User: The target is 50S ribosomal protein L7/L12 from Actinomycetes.

Target sequence: MADEYFLLVCDDVPHDVVLTDPGTRTLDVVHVIRRLTGLSLWHSKVLAVQVPAVILAGVPQEDAESAVTALRDAGAQAEARQQPEPDLLKP

Starting minibinder sequence: SREVEYAESLRELLRAIRRILRRFVSREVIRRVVERAREAFRMAERRAREPVRIRLIADPRRRALLVIITFRPAPGRRMRLIVLFKQN

Modelled complex:
Amino acid sequence: MADEYFLLVCDDVPHDVVLTDPGTRTLDVVHVIRRLTGLSLWHSKVLAVQVPAVILAGVPQEDAESAVTALRDAGAQAEARQQPEPDLLKP
Amino acid sequence: SREVEYAESLRELLRAIRRILRRFVSREVIRRVVERAREAFRMAERRAREPVRIRLIADPRRRALLVIITFRPAPGRRMRLIVLFKQN
């Protein structure tokens, strides 16, 4: 018999959270980034000023949208972007 | 090269699987893949708030078929069921 492989997976379509503009309340944005990422205050500050910055990668849509809402409430511009599909047929 | 096609229903999905796979695998293997695809479709359909989207990606040279069923179980949530079949 020939060998065969089956895979069945159910997961959320992964999204990235991208900060595009920290806005005028940068310190509020830095604290949101720190809460979302667990990074140090220093690294969160670096992310906030080097836009566009990926704040979260590969998260479910609802987590991405919640994070975007938190960033926007702090005065930033941010968006959730669906990750490109991986090539699952690659040998 | 790879072949991409879409299906809008369970019937179309299973018909596409049979048509694609009969070129390289046995009837018994096709039955197993169809059973798995039916299971995946029903899992997605039970949770979906709107019609599911189905995409098939076949690589005959690798004897592989990928079925991706995308669905929305709630507003603001997008999920996928992936069935991958490969035969060495």
């Amino acid at each position: 018999m020939a060998d065969e492989y089956f895979l069945l997976v159910c997961d959320d379509v992964p999204h990235d959270v991208v900060l595009t503009d920290p806005g005028t309340r940068t310190l509020d944005v830095v604290h949101v980034i720190r809460r979302l990422t667990g990074l140090s205050l220093w690294h969160s500050k670096v992310l906030a000023v080097q836009v566009p910055a990926v704040i979260l990668a590969g998260v479910p849509q609802e987590d991405a949208e919640s994070a975007v809402t938190a960033l926007r409430d702090a005065g930033a511009q941010a968006e959730a972007r669906q990750q490109p599909e991986p090539d699952l047929l690659k040998p | 090269s790879r072949e991409v096609e879409y299906a809008e229903s369970l019937r179309e999905l299973l018909r596409a699987i049979r048509r694609i796979l009969r070129r390289f695998v046995s009837r018994e293997v096709i039955r197993r893949v169809v059973e798995r695809a039916r299971e995946a479709f029903r899992m997605a359909e039970r949770r979906a708030r709107e019609p599911v989207r189905i995409r098939l990606i076949a690589d005959p040279r690798r004897r592989a078929l990928l079925v991706i069923i995308t669905f929305r179980p709630a507003p603001g949530r997008r999920m996928r069921l992936i069935v991958l079949f490969k035969q060495n």

Expert: The structures here are modeled rather than measured, so every effect on binding is a prediction.

User: What does G76Q do in the binder?

Expert: It is predicted to leave binding about the same. G76, in a loop, only grazes the target's Q61, E62 and E65. The glutamine mutant forms a backbone hydrogen bond with E62, but this brings no clear benefit, so the starting design remains the parent.

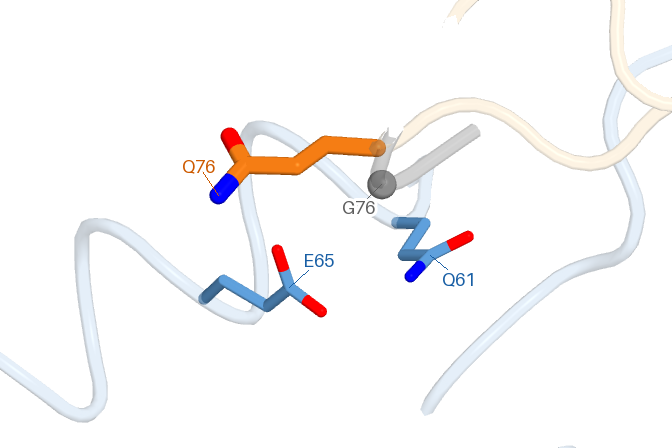
G76Q near target Q61 and E65, with the old side chain gray, the new one orange and target residues blue. Throughout, dashed lines are the polar contacts of just the one model drawn; the discussion ignores those that don't recur across predictions.

User: What about F71V?

Expert: This mutation is predicted to impair binding severely. F71, on the binder's third strand, rests against the target's C10, and with valine the complex has no reliable modeled arrangement. The smaller side chain probably cannot fill the space the ring occupies. F71 stays.

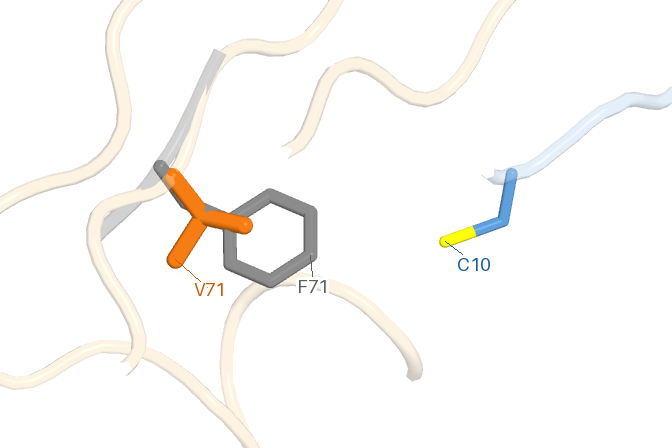
F71V beside target C10, with the mutant overlaid on the parent's pose.

User: And R72Q, R80F and L81T together?

Expert: They are predicted to impair binding greatly. In the parent, loop residue R72 just brushes the target's Q61. On the fourth strand, R80 forms a salt bridge and backbone pairing with target D11 and lies against V13 and P14, while L81 contacts target L8 and C10. The mutant has no dependable docked position. Losing the charge at 80 or putting a polar group at 81 could each be responsible, and the parent is kept.

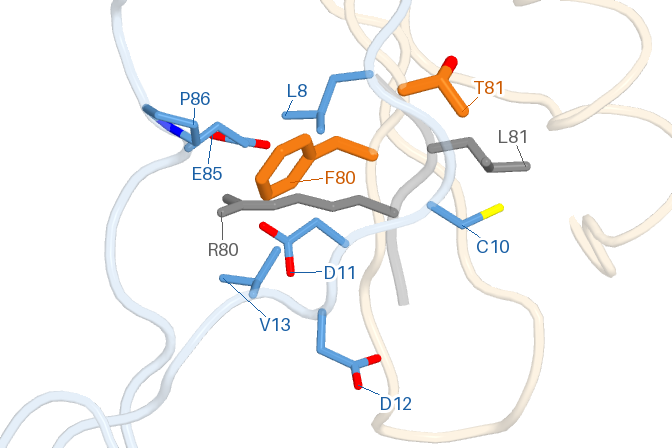
R80F and L81T among target L8, C10, D11 and V13.

User: What happens with L81V?

Expert: Binding is predicted to improve. Valine keeps the leucine's contacts with target L8 and C10, and E39 and M43 on the binder's second helix now reach L8 too. Valine suits a strand, and its shorter side chain may let the helix settle against the target. This mutant becomes the parent.

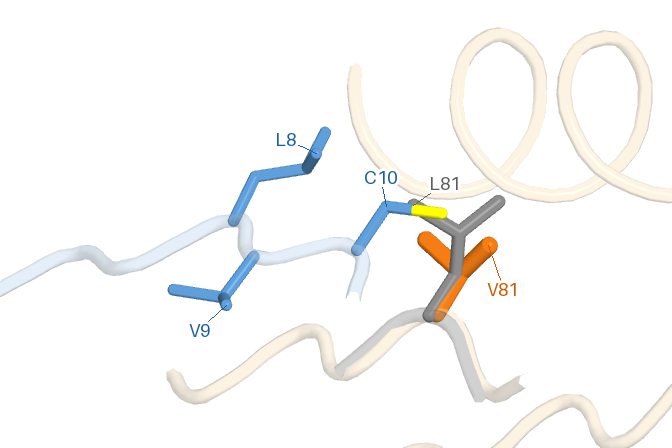
L81V next to target L8, V9 and C10.

User: How does R62M with F85V fare?

Expert: The pair is predicted to impair binding. Methionine at loop position 62 still touches the target's P91. On the fourth strand, F85 lies against target E4 in this parent, whereas valine contacts F6, and binder Q87 gains a hydrogen bond to the backbone of target D3. Losing the ring's broad surface may be costly, but the contacts give no clear cause. Neither mutation is kept.

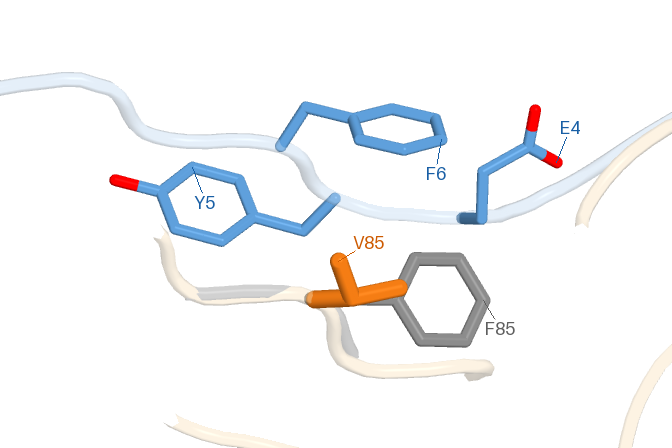
F85V alongside target E4, Y5 and F6.

User: What about K86I?

Expert: A large impairment of binding is predicted. K86, late in the fourth strand, pairs with the target's Y5 through its backbone, and the mutant cannot be placed on the target with confidence. Isoleucine could make the same backbone bond, so that contact does not explain the result. The parent stands.

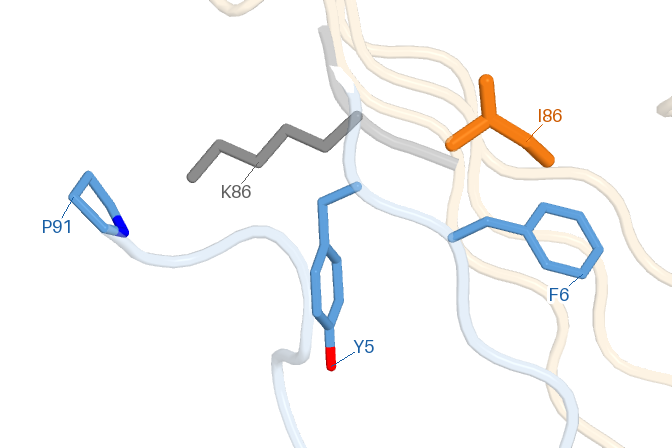
K86I near target Y5, F6 and P91, with the mutant overlaid on the parent's pose.

User: And M79I with K86E?

Expert: Together they are predicted to impair binding sharply. M79 opens the fourth strand and lies against the target's D11 and D12, while K86 pairs with Y5. No trustworthy complex emerges for the mutant. Branched isoleucine may fit less well than flexible methionine, and glutamate adds negative charge near an acidic target, but the effects cannot be separated. Both are dropped.

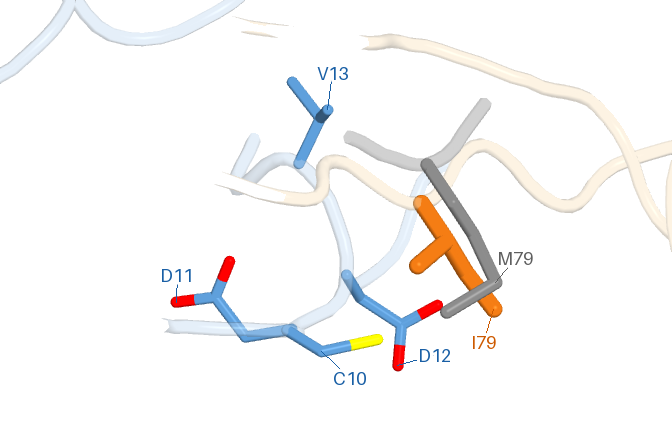
M79I by target C10, D11, D12 and V13.

User: What does R77Y do?

Expert: It is predicted to impair binding heavily. R77, in the loop before the fourth strand, forms a salt bridge with the target's D12, and the tyrosine mutant's placement is uncertain. A neutral ring cannot replace that charge pairing, which likely helps anchor the loop. R77 stays.

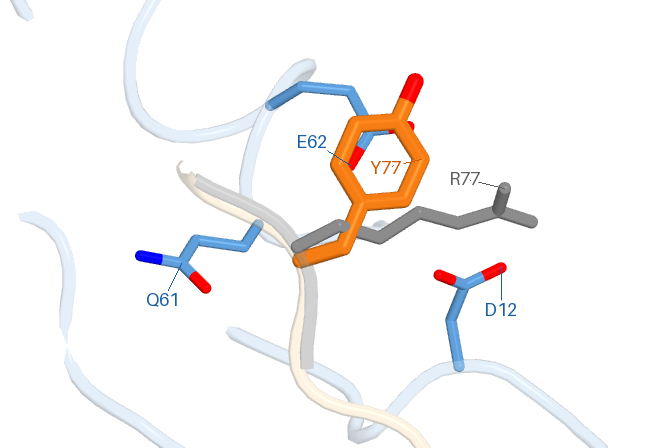
R77Y near target D12, Q61 and E62, with the mutant overlaid on the parent's pose.

User: What about G76N with R78K?

Expert: This pair is predicted to improve binding. N76 gains a backbone hydrogen bond with the target's E62. K78, in the same loop, keeps the arginine's backbone pairing and packing with target V13 and its hydrogen bond to Q82, but loses the bond to Q61. Binder R80 also lets go of target P14, and binder L84 of target Y5.

G76Q makes the same E62 bond with no predicted gain, so that bond alone is an unlikely explanation, and neither mutation can be given the credit. Both pass into the new parent.

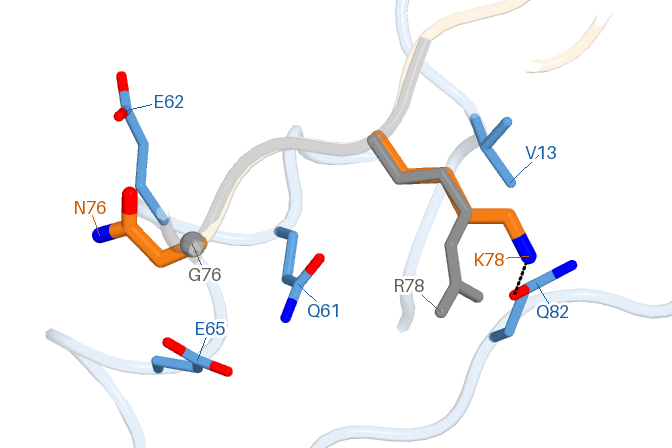
G76N and R78K with target V13, Q61, E62 and Q82.

User: And R55Q with M79E?

Expert: Binding is predicted to be greatly impaired. R55, on the second strand, has a salt bridge with the target's E85, which glutamine hardly reaches. E79 still lies against target D11 and D12, but brings its negative charge close to D12. Binder R80 picks up a contact with target P86, yet a lost attraction and a new repulsion plausibly outweigh it. The parent is unchanged.

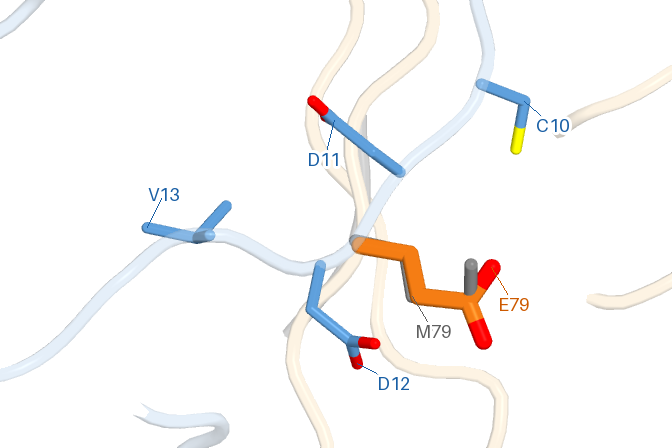
M79E beside target C10, D11, D12 and V13.

User: How about R2K, K78R and K86E?

Expert: The three are predicted to impair binding. Near the binder's N-terminus, K2 still touches the target's L89 but loses the arginine's salt bridge with D87. R78 keeps the lysine's contacts with target V13 and Q82, and E86 keeps the backbone pairing with Y5, while binder Q87 slips off target A2. The missing salt bridge is a plausible cause, though not an isolated one. The mutant does show that E86 can be compatible with a docked complex. None is carried forward.

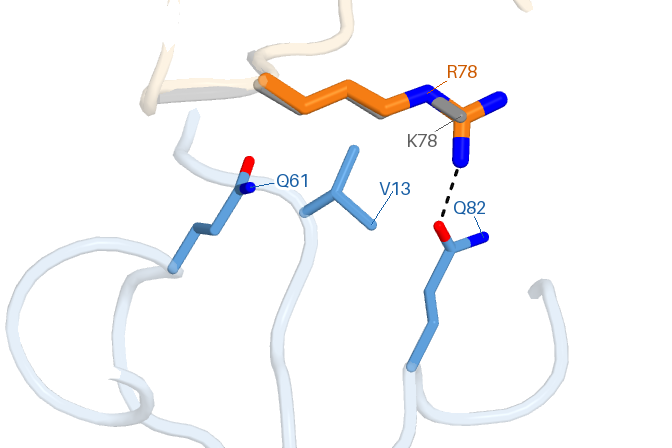
K78R with target V13, Q61 and Q82.

User: What do D59W and K78M do?

Expert: They are predicted to impair binding. D59, on the second strand, scarcely meets the target's L89, whereas tryptophan presses against it, as does binder A64. However, binder I57 and L66 lose L89, and binder I82 loses target L88, so the bulky ring may displace existing packing. M78 holds on to target V13 and gains a backbone-mediated bond to Q61, but gives up the hydrogen bond to Q82. The parent is retained.

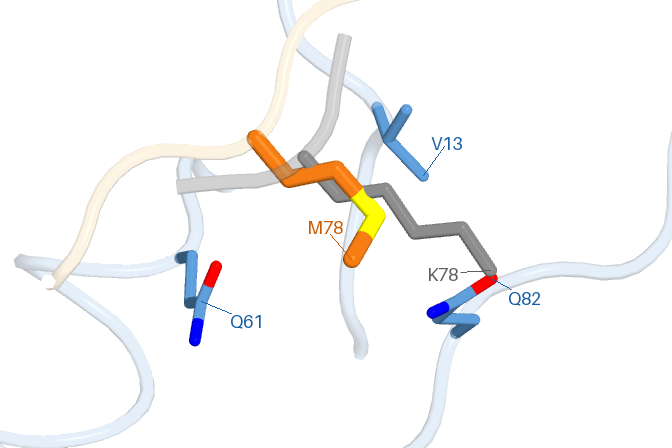
K78M with target V13, Q61 and Q82.

User: And A40I with M79Y?

Expert: The prediction is that they impair binding drastically. A40, on the second helix, makes only glancing contact with the target's L8, and M79 lies along D11 and D12. The mutant has no convincing bound arrangement. Both new side chains are larger, so crowding at either site is possible. Neither is adopted.

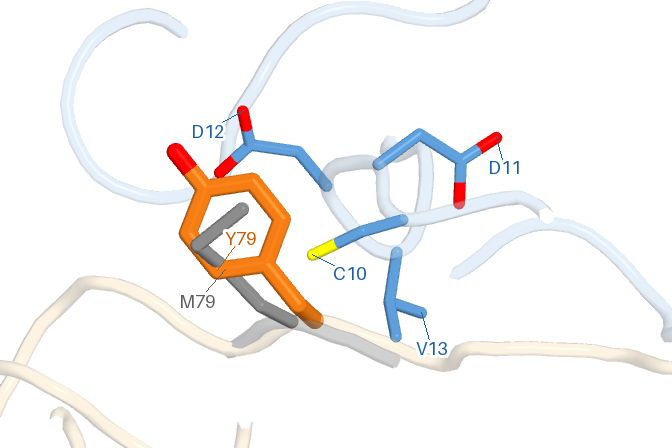
M79Y near target C10, D11 and D12, with the mutant overlaid on the parent's pose.

User: What about V29P, V52I and R62Q?

Expert: This combination is predicted to improve binding. Position 29, on the second helix, only skims the target's E4 before and after, and loop position 52 has no consistent target contact. Q62 keeps the hydrogen bond that R62 makes to the backbone of target L89 in this parent, but no longer touches P91.

The gains appear elsewhere: binder R2 bonds to the backbone of target L89, binder L84 meets target Y5, and binder F85 meets target E4. That suggests a small change in how the binder sits, without showing which mutation causes it. The triple mutant becomes the parent.

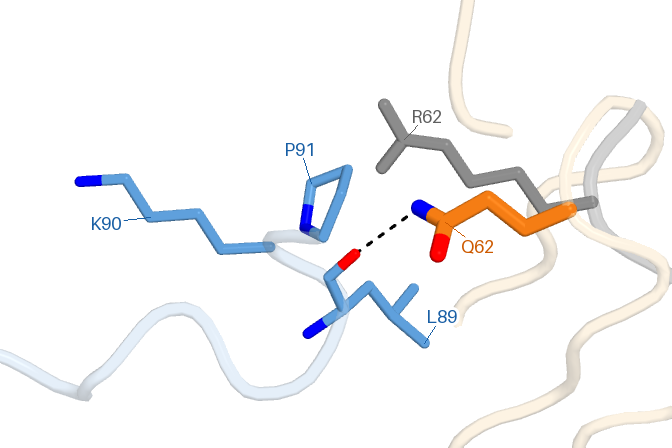
R62Q next to target L89, K90 and P91.

User: What happens with I68V?

Expert: Predicted binding is essentially unchanged. On the third strand, isoleucine and valine alike make only marginal contact with the target's E85, so the lost methyl group probably contributes little. The parent keeps I68.

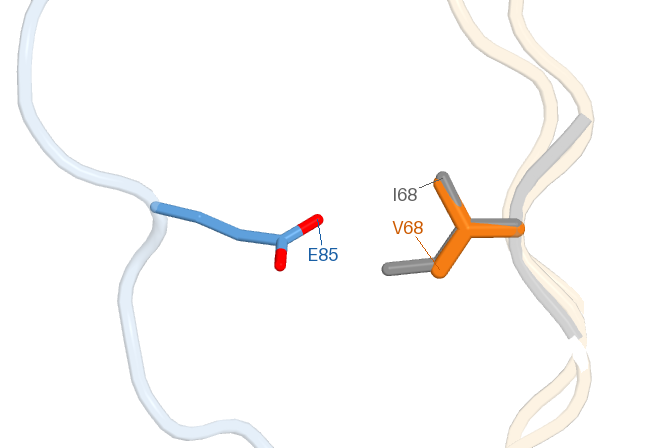
I68V near target E85.

User: And R80K?

Expert: It is predicted to impair binding severely. R80 pairs with the backbone of the target's D11, forms a salt bridge with its side chain, and lies against D11 and V13. With lysine, the modeled complex is unreliable even though the charge is preserved. Arginine's reach and its flat, hydrogen-bonding guanidinium group probably matter here. R80 stays.

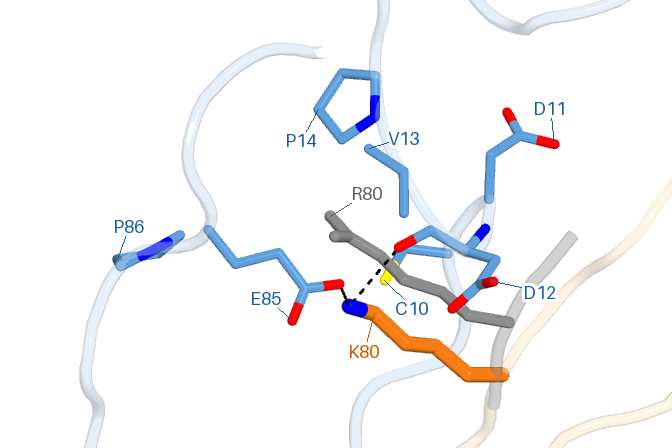
R80K among target D11, D12, V13 and P14.

User: Which design comes out best overall?

Expert: The one carrying V29P, V52I, R62Q, G76N, R78K and L81V. It is predicted to bind far better than the starting design, with a confidently modeled interface.

Its sequence: SREVEYAESLRELLRAIRRILRRFVSREPIRRVVERAREAFRMAERRAREPIRIRLIADPRQRALLVIITFRPAPNRKMRVIVLFKQN

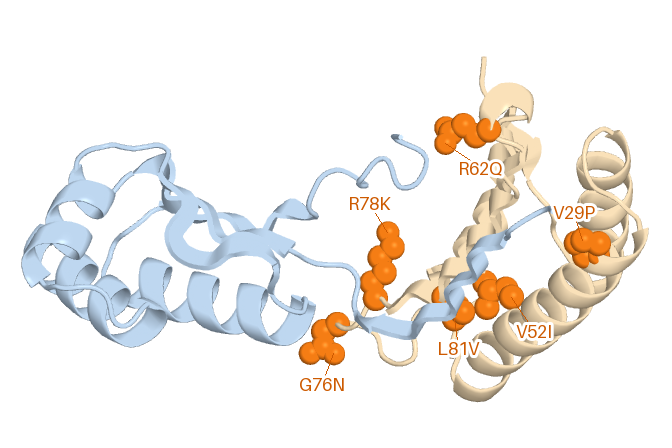
The final complex, with the target pale blue, the binder pale orange and side chains that differ from the start as orange spheres.

User: What does this target want from a binder?

Expert: The predictions favor an extended strand that pairs with the target's backbone, with binder positions 78, 80, 82, 84, 86 and 88 meeting target V13, D11, V9, L7, Y5 and D3. Around it, they favor arginines facing acidic residues: binder R77 with target D12 and R80 with D11 have the most direct support, followed by R55 with E85 and R2 with D87.

For packing, they favor a large aromatic at binder 71 against target C10, and a compact valine at 81 that appears to let the second helix reach target L8. Binder I57, L66 and I82 cover target L88 and L89 with aliphatic side chains. M79 and F85 look worth keeping, though they only ever change alongside other positions. Binder 68 and 76 tolerate the substitutions tried.

The predictions argue against shrinking F71, putting isoleucine at 86, or replacing the salt-bridging arginines, even with lysine at 80. More tentatively, they discourage negative charge beside target D12 and extra bulk at binder 40, 59 or 79.